# Side-chain replacements in a minibinder against a thioesterase

A helix-borne tyrosine, offering both an aromatic ring and a hydroxyl, is the most distinctive residue of this site on 4-hydroxybenzoyl-CoA thioesterase from Maricaulis. Around it lie phenylalanines, a proline, several charged residues and an open strand edge. The binder, an 88-residue miniprotein, meets this surface with its third strand and first helix. All structures and outcomes here are computed, and none is measured at the bench.

Target sequence: MVFRVDRRVRFADVDAAGIVFYPRYFEMINACVEDWFETGLEHGFNAMIVKGNHAVPLANIEVDFKAPSRLDDELAFKLVVTEVGRSSFKLTIKAWHEDEVRMIAKLVLVYIDMDKHVPVRIPEIMRARMLTFEEVK

Starting binder sequence: PIVTVEIRHGDGVMVVRIVKKGSFLRMQVTLKNMPEVNGEIFSRVVEHILNNFAARGYSERRERRFKRQIRRIFPGATVEVAYELIPN

Structure prediction before any mutation:
Amino acid sequence: MVFRVDRRVRFADVDAAGIVFYPRYFEMINACVEDWFETGLEHGFNAMIVKGNHAVPLANIEVDFKAPSRLDDELAFKLVVTEVGRSSFKLTIKAWHEDEVRMIAKLVLVYIDMDKHVPVRIPEIMRARMLTFEEVK
Amino acid sequence: PIVTVEIRHGDGVMVVRIVKKGSFLRMQVTLKNMPEVNGEIFSRVVEHILNNFAARGYSERRERRFKRQIRRIFPGATVEVAYELIPN
């Protein structure tokens, strides 16, 4: 299953030429991951961080910027899981405008205990839900 | 060019590697013990890298300017810059 979030490019996202400023994609990517936890995994950041005392900090991100996006473009952010380890998991997020890919991001996140600041095992229910978004093949 | 920036602040490390060749741009970021880096701070760091090294070539003057810019964001940080041209 592919997780999808739609977002319109706004004035705050663009430079003077109306082109999305590359660093703005990171804020969009972060929002996509947060929304995925909330609705896709049914375990949002408030439940995980504030009530559960766990976090999913980013360990690594690689981003390829394929083509410029412009003010008022409707971007579809599509998220798939490419790997679920003991404590870490890998995501690919692509931003699409119509049939054109504008950005491809590959993320590595780690599930941690916030008190000890160490990686801990991803809970079985969370792991099972992550795997429903696993990329086929 | 390939631009690699390492920022050490306290126990934290941020490594940013940018590869730019024609219209191709890839960015890799590794963060360790740097919870203060949010989207805004990250955007400012990347903007300084691009402005100082991606549009123009390397110079010691631009490296010194870049380091001052980073130290305004992370006071007392150690900043290392590596710059490499990509062959054909």
């Amino acid at each position: 299953m592919v997780f999808r979030v739609d977002r319109r490019v706004r004035f705050a996202d663009v430079d003077a030429a109306g082109i999305v400023f590359y660093p703005r994609y990171f804020e969009m990517i972060n929002a996509c991951v947060e929304d995925w936890f909330e609705t896709g995994l049914e375990h949002g950041f408030n439940a995980m961080i504030v009530k559960g005392n766990h976090a999913v900090p980013l360990a690594n991100i690689e981003v390829d910027f394929k083509a410029p996006s412009r003010l008022d473009d409707e971007l579809a952010f599509k998220l798939v899981v490419t790997e679920v380890g003991r404590s870490s998991f890998k995501l690919t997020i692509k931003a699409w405008h119509e049939d054109e890919v504008r950005m491809i991001a590959k993320l590595v996140l780690v599930y941690i205990d916030m008190d000890k600041h160490v990686p801990v095992r991803i809970p079985e229910i969370m792991r099972a839900r992550m795997l429903t978004f696993e990329e086929v093949k | 060019p390939i631009v690699t920036v390492e920022i050490r602040h306290g126990d934290g490390v941020m490594v940013v590697r940018i590869v730019k060749k024609g219209s191709f741009l890839r960015m890799q970021v590794t963060l360790k013990n740097m919870p203060e880096v949010n989207g805004e701070i990250f955007s400012r760091v990347v903007e300084h890298i691009l402005n100082n090294f991606a549009a123009r070539g390397y110079s010691e003057r631009r490296e010194r300017r870049f380091k001052r810019q980073i130290r305004r964001i992370f006071p007392g940080a150690t900043v290392e810059v590596a710059y490499e041209l990509i062959p054909n």

In the starting design, the binder's third strand pairs with the backbone of target Ile61, Val63 and Phe65, while its helix rests on target Phe21, Pro23 and Phe26. Each candidate is made from the current lead, the best design so far, and compared with it.

## Val29 to His

In silico, changing Val29 to His in the binder's third strand should lower affinity for the target. Valine packs against target Ile61 and shares a backbone hydrogen bond with it. The histidine candidate cannot be placed reliably, so its contacts are unknown. A larger, polar ring plausibly suits this hydrophobic spot poorly. Val29 stays.

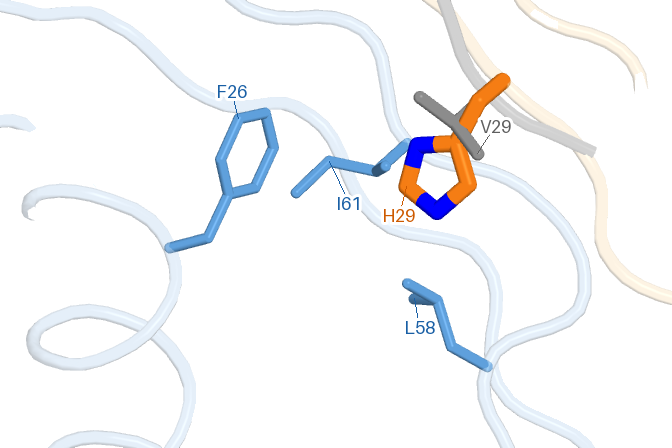
Val29 to His, overlaid on the earlier design's pose, with the old side chain gray, the new one orange, and target Phe26, Leu58 and Ile61 blue. Throughout, dashed lines are the polar contacts of just the one model drawn; the description keeps to bonds found in a majority of the models.

## Glu40 to Gln

According to the prediction, Glu40 to Gln in the first helix makes the binder no better or worse at holding the target. Glutamate only grazes target Glu27, and glutamine makes no lasting contact. Any repulsion between the acids appears too weak to matter, and the current lead stands.

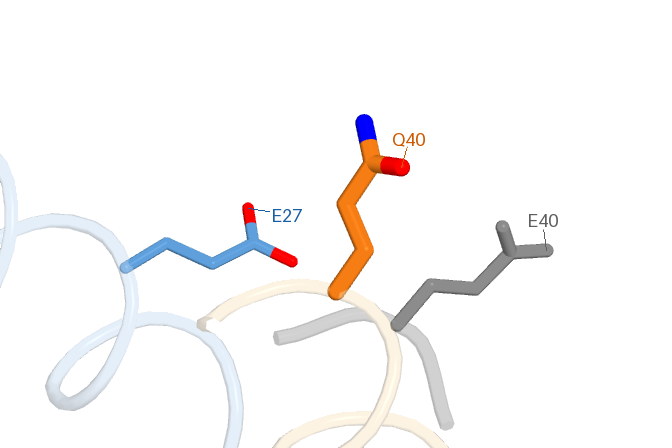
Glu40 to Gln, with target Glu27.

## Met27 to Val

With Met27 changed to Val in the third strand, affinity is predicted to increase. Both residues hydrogen-bond through the backbone to target Val63 and touch target Phe26, but valine also meets target Phe65. Elsewhere, binder Ser43 gains a hydrogen bond to target Glu27.

Valine is compact, branches at its beta carbon and favors strands, so it may fit among these aromatic rings more neatly than long, flexible methionine. This candidate becomes the current lead.

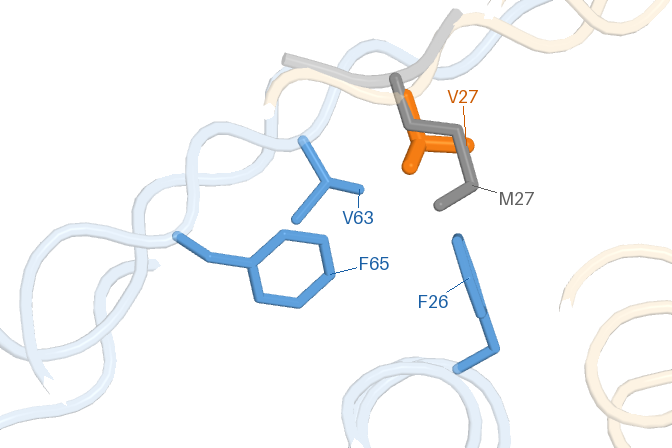
Met27 to Val, with target Phe26, Val63 and Phe65.

## Gln28 to Thr and Leu50 to Asp

Computed affinity following Gln28 to Thr in the third strand and Leu50 to Asp in the first helix turns out much higher. Gln28 lies against target Glu62 and hydrogen-bonds to it, whereas threonine only brushes target Asn60, Ile61 and Glu62. Leu50 rests on target Pro23; aspartate instead meets target Phe21 and Tyr22 and hydrogen-bonds to the tyrosine.

Binder Val27 and Val46 now reach target Tyr22 too. Binder Ser43 gains a hydrogen bond to target Arg24 but stops packing against Pro23, and binder Arg26 loses its salt bridge to target Glu62.

A carboxylate is a good partner for a tyrosine hydroxyl, and threonine may steady the strand. Neither replacement is tested alone, so the gain belongs to the pair, and both pass into the current lead.

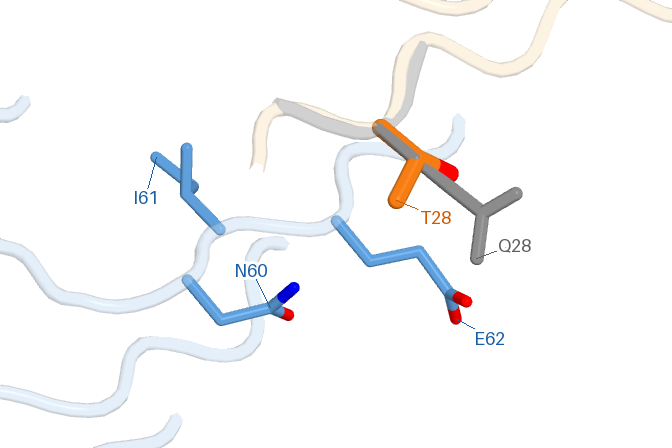
Gln28 to Thr, with target Asn60, Ile61 and Glu62.

## Leu31 to Met

It seems that Leu31 to Met, placed in the current lead's third strand, is inconsequential for predicted binding. Methionine keeps the backbone hydrogen bond to target Ala59 but gives up leucine's packing against target Leu58. That side-chain contact appears dispensable here. Leu31 is retained.

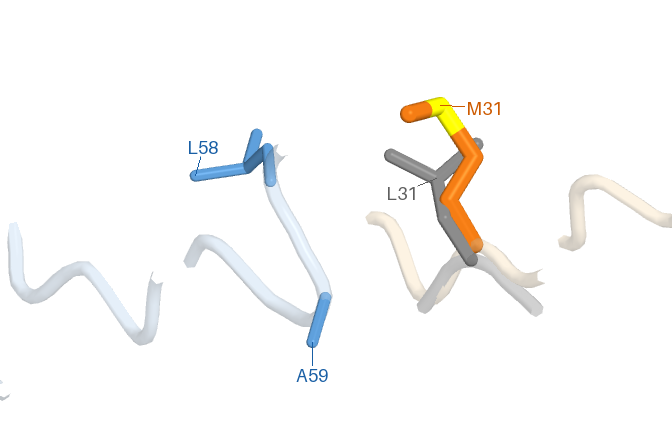
Leu31 to Met, with target Leu58 and Ala59.

## Phe42 to Tyr

In silico, Phe42 to Tyr in the binder's first helix should not alter affinity. Either ring sits against target Phe26 and Leu58, and the added hydroxyl finds no hydrogen-bond partner on the target. The salt bridge from binder Arg26 to target Glu62 returns without evident benefit. The replacement is set aside.

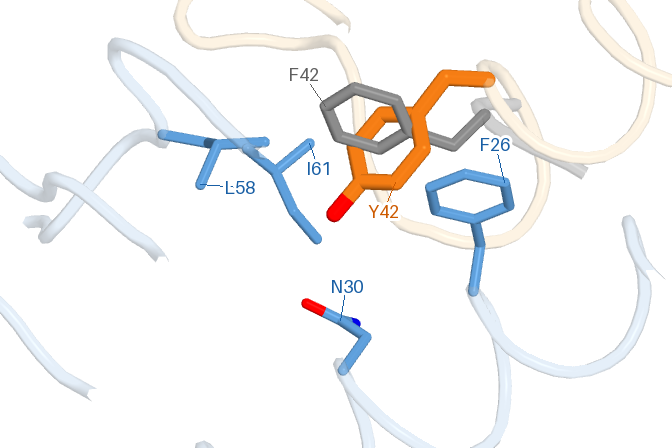
Phe42 to Tyr, with target Phe26, Asn30, Leu58 and Ile61.

## Val27 to Met and Thr28 to Lys

According to the prediction, Val27 to Met with Thr28 to Lys, both in the third strand, makes the binder far worse at holding the target. Methionine keeps valine's target partners, Tyr22, Phe26, Phe65 and the Val63 backbone. Lysine forms a salt bridge with target Glu62, which threonine hardly reaches, and binder Ser43 regains packing against target Pro23. However, binder Arg26 comes away from target Glu62, and binder Thr30 loses its hydrogen bond to target Asn60.

The earlier comparison at position 27 suggests that methionine contributes to the loss, but lysine's share cannot be separated. An added salt bridge does not guarantee a better design, and neither replacement is kept.

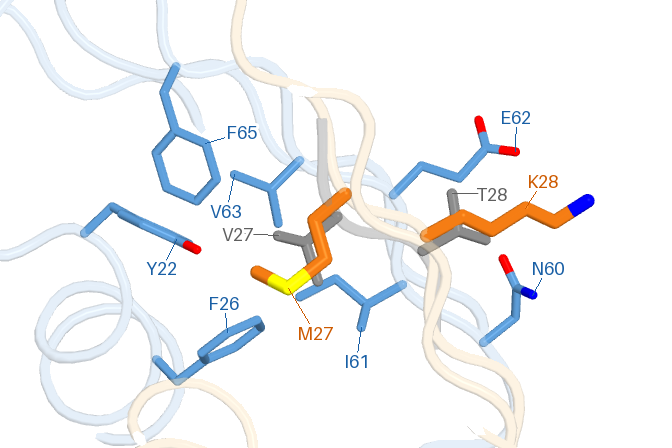
Val27 to Met and Thr28 to Lys, with target Tyr22, Phe26, Asn60, Glu62, Val63 and Phe65.

## Thr30 to Asp

With Thr30 changed to Asp in the third strand, affinity is expected to stay put. Both side chains hydrogen-bond to target Asn60, whose amide can partner either a hydroxyl or a carboxylate. The current lead keeps threonine.

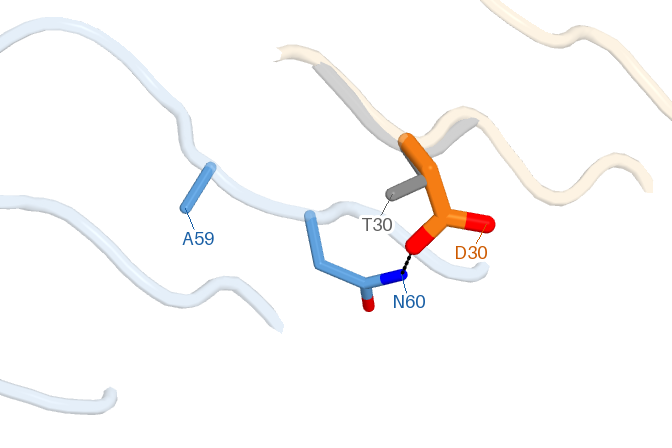
Thr30 to Asp, with target Ala59 and Asn60.

## Ile18 to Met and Ser43 to Gln

Modelled affinity following Ile18 to Met in the second strand and Ser43 to Gln in the first helix turns out lower. Methionine settles against target Tyr22, which isoleucine only skims, while binder Val27 loses its contact with that ring. Ser43 hydrogen-bonds to target Arg24, Glu27 and the Pro23 backbone; glutamine merely leans on Pro23 and Arg24. Binder Arg26 regains its salt bridge to target Glu62.

The cost could come from losing serine's polar network, from rearranged packing around the tyrosine, or from both. The pair is dropped.

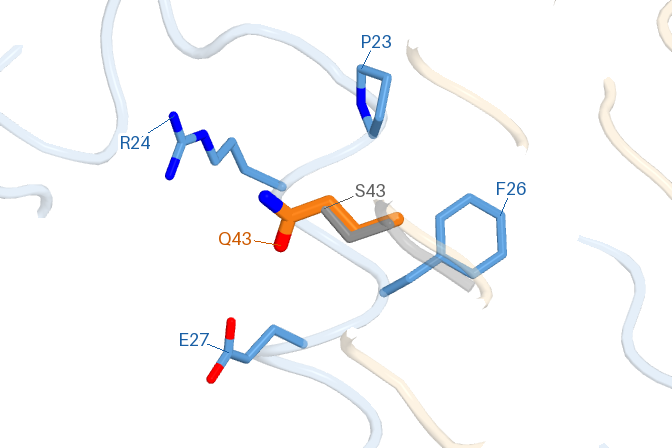
Ser43 to Gln, with target Pro23, Arg24, Phe26 and Glu27.

## Ile86 to Leu

Placed in the current lead, Ile86 to Leu seems to make no difference to predicted binding. The position lies in a loop near the binder's C terminus, where neither side chain holds a stable contact with the target. Ile86 stays.

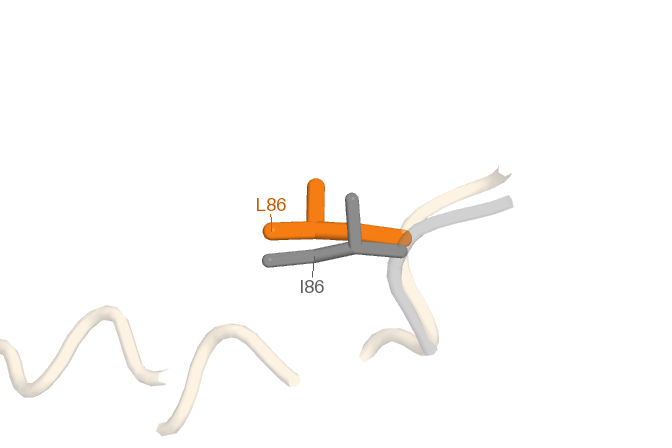
Ile86 to Leu, with no target residue near enough to draw.

## Thr28 to Val

In silico, Thr28 to Val in the third strand should leave affinity as it is. Valine packs against target Glu62, where threonine makes only glancing contact, and binder Arg26 recovers its salt bridge to that glutamate. The two side chains have similar shapes, so threonine's hydroxyl looks unnecessary. The current lead is unchanged.

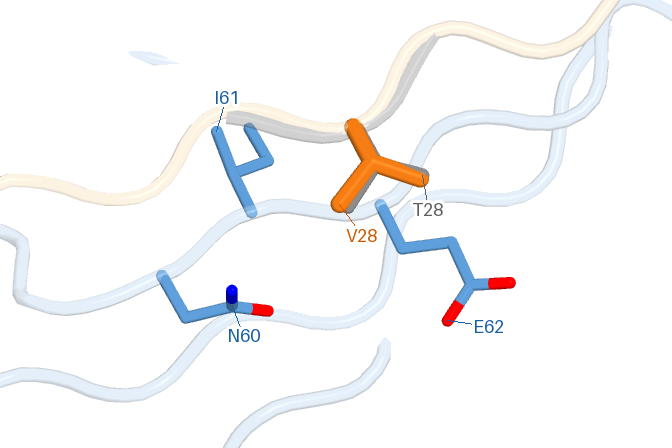
Thr28 to Val, with target Asn60, Ile61 and Glu62.

## Thr28 to His

According to the prediction, Thr28 to His leaves the binder about equally able to hold the target. Reaching farther from the strand than threonine, histidine touches target Glu62 and hydrogen-bonds to target Asn60, while binder Thr30 loses its own bond to Asn60. One partner may simply stand in for the other. Thr28 remains, although beta branching is evidently not required here.

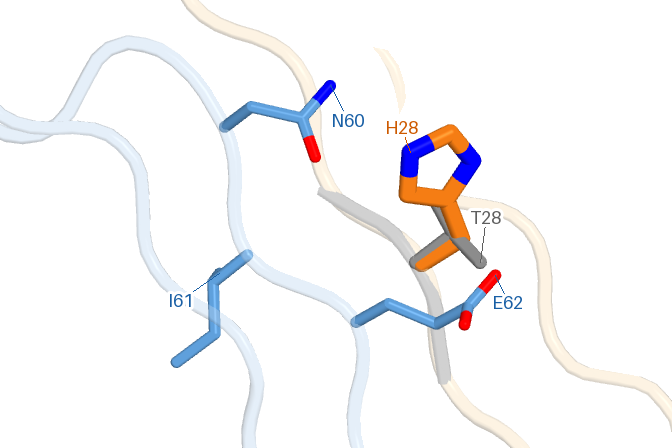
Thr28 to His, with target Asn60, Ile61 and Glu62.

## Phe42 to Ile

With Phe42 changed to Ile in the first helix, affinity is predicted to rise. Phenylalanine contacts target Phe26 and Leu58, and isoleucine keeps only Phe26. Nearby, the backbone of binder Gly39 gains a hydrogen bond to target Asn30.

A smaller hydrophobic side chain may let this part of the helix settle closer to the target, which would also explain why the similarly bulky tyrosine does no better than phenylalanine. Ile42 joins the current lead.

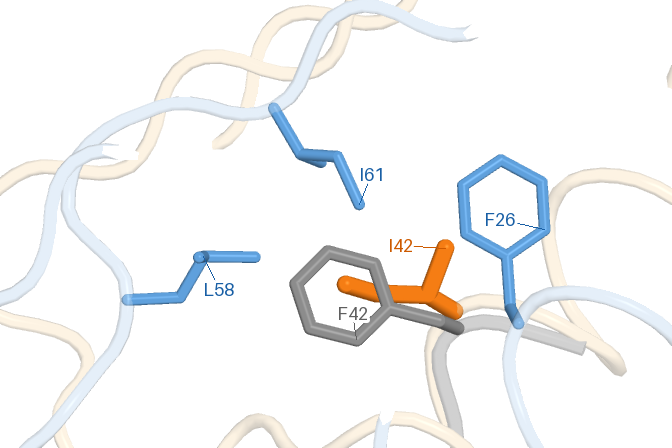
Phe42 to Ile, with target Phe26, Leu58 and Ile61.

## Thr30 to Asp and Glu84 to Arg

Computed affinity following Thr30 to Asp in the third strand and Glu84 to Arg in the fourth turns out unchanged. Aspartate again preserves the hydrogen bond to target Asn60, and position 84 has no persistent target contact with either charge. Binder Asp50 picks up packing against target Phe21, to no apparent effect. Neither replacement is carried forward.

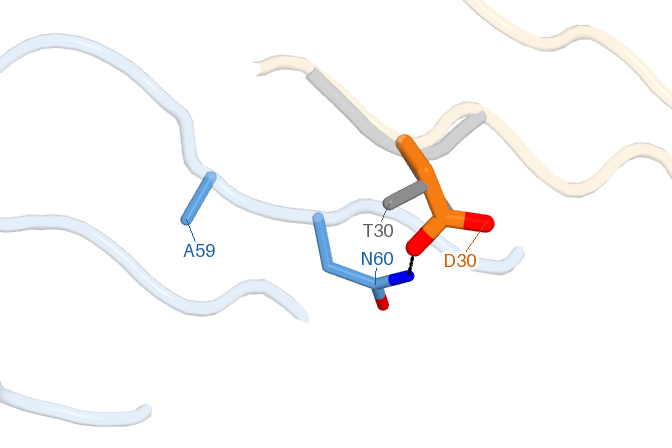
Thr30 to Asp, with target Ala59 and Asn60.

## Ser43 to His and Glu47 to Tyr

It seems that Ser43 to His and Glu47 to Tyr, placed together in the current lead's first helix, are neutral for predicted binding. Histidine lies against target Pro23, Arg24 and Glu27, keeping serine's hydrogen bond to Glu27 but not the others. Tyrosine covers target Phe21 and Pro23 as glutamate does, without the salt bridge to Arg24. Binder Glu40 and Asp50 gain packing against target Glu27 and Phe21, respectively.

Added packing may offset the lost polar bonds, though the individual effects are unresolved. Ser43 and Glu47 stay.

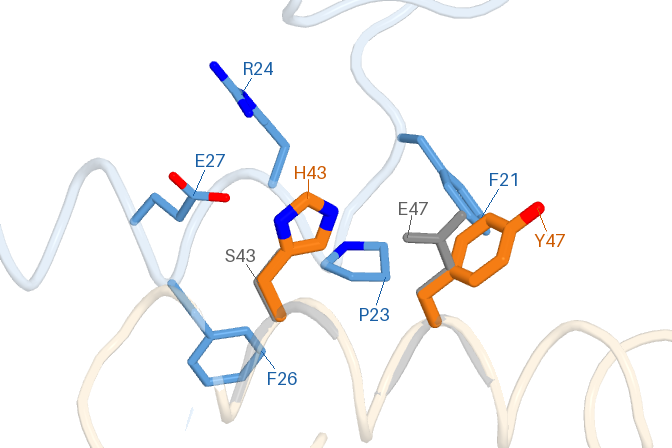
Ser43 to His and Glu47 to Tyr, with target Phe21, Pro23, Arg24, Phe26 and Glu27.

## Leu25 to Val

In silico, Leu25 to Val in the third strand should not shift affinity. The shorter side chain still reaches target Tyr22 and Phe65, and the backbone bond to Phe65 holds. Binder Arg26 adds a salt bridge to target Glu62, and binder Asp50 a contact with target Phe21, with no net gain. The current lead stands.

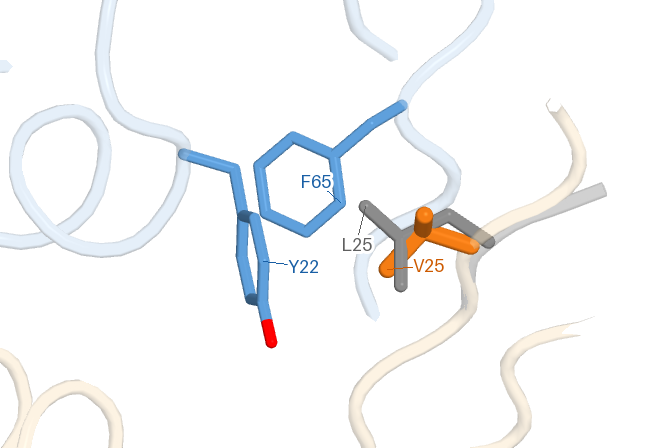
Leu25 to Val, with target Tyr22 and Phe65.

## Leu25 to Asn

According to the prediction, Leu25 to Asn makes the binder neither better nor worse at holding the target. Asparagine loses leucine's contact with target Tyr22 but keeps both the packing and the backbone bond with target Phe65. Strand pairing probably matters more here than hydrophobicity. Leucine is retained.

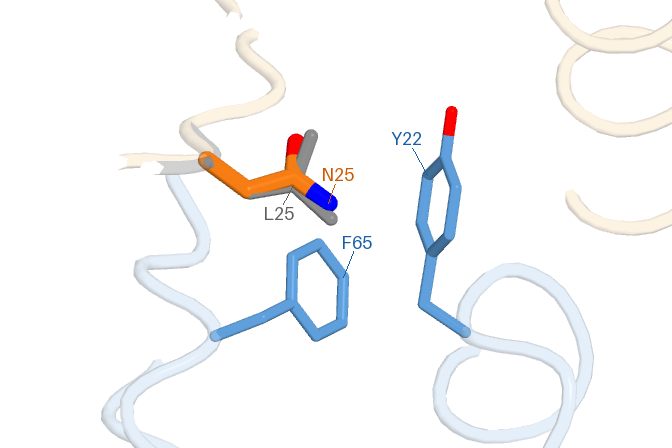
Leu25 to Asn, with target Tyr22 and Phe65.

## Glu40 to Arg

With Glu40 changed to Arg in the first helix, affinity is expected to hold steady. Arginine could in principle pair with target Glu27, but like glutamate it makes only marginal contact. Acidic, neutral and basic residues thus fare alike at this peripheral position, and Glu40 stays.

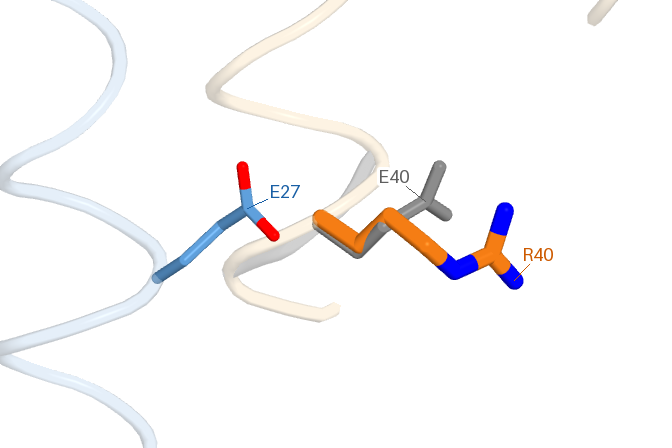
Glu40 to Arg, with target Glu27.

## The final design

The best design overall carries Met27 to Val, Gln28 to Thr, Phe42 to Ile and Leu50 to Asp. Its predicted binding is far better than that of the start, and its interface is modelled with confidence.

Final binder sequence: PIVTVEIRHGDGVMVVRIVKKGSFLRVTVTLKNMPEVNGEIISRVVEHIDNNFAARGYSERRERRFKRQIRRIFPGATVEVAYELIPN

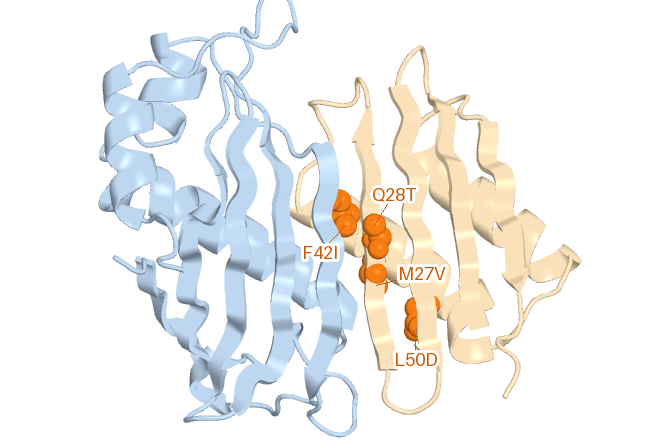
The whole final complex, with the target pale blue, the binder pale orange and the side chains that differ from the start as orange spheres.

## What this target wants from a binder

The predictions favor a strand that pairs with the target's edge, with binder positions 25, 27, 29 and 31 bonded to the backbone of target Phe65, Val63, Ile61 and Ala59. Compact, hydrophobic valine is the preferred residue among those tried at 27 and 29. Positions 25 and 31 are more forgiving, position 28 accepts threonine, valine or histidine, and position 30 accepts threonine or aspartate as a partner for target Asn60. Binder Arg26 supplies a salt bridge to target Asp64.

On the binder's helix, the predictions favor isoleucine over an aromatic ring at 42, against target Phe26, with Val46 covering target Tyr22, Pro23 and Phe26. Small, polar Ser43 bonds to target Pro23, Arg24 and Glu27, and Glu47 pairs with Arg24, although histidine and tyrosine together serve about as well. Binder Asp50 hydrogen-bonds to target Tyr22 and is favored in combination with Thr28.

The predictions argue against histidine at binder position 29, methionine at 27, especially with lysine at 28, and the pairing of Met18 with Gln43. They offer little reason to adjust positions 40, 84 or 86, or to pursue salt bridges with target Glu62, which come and go without tracking the outcome.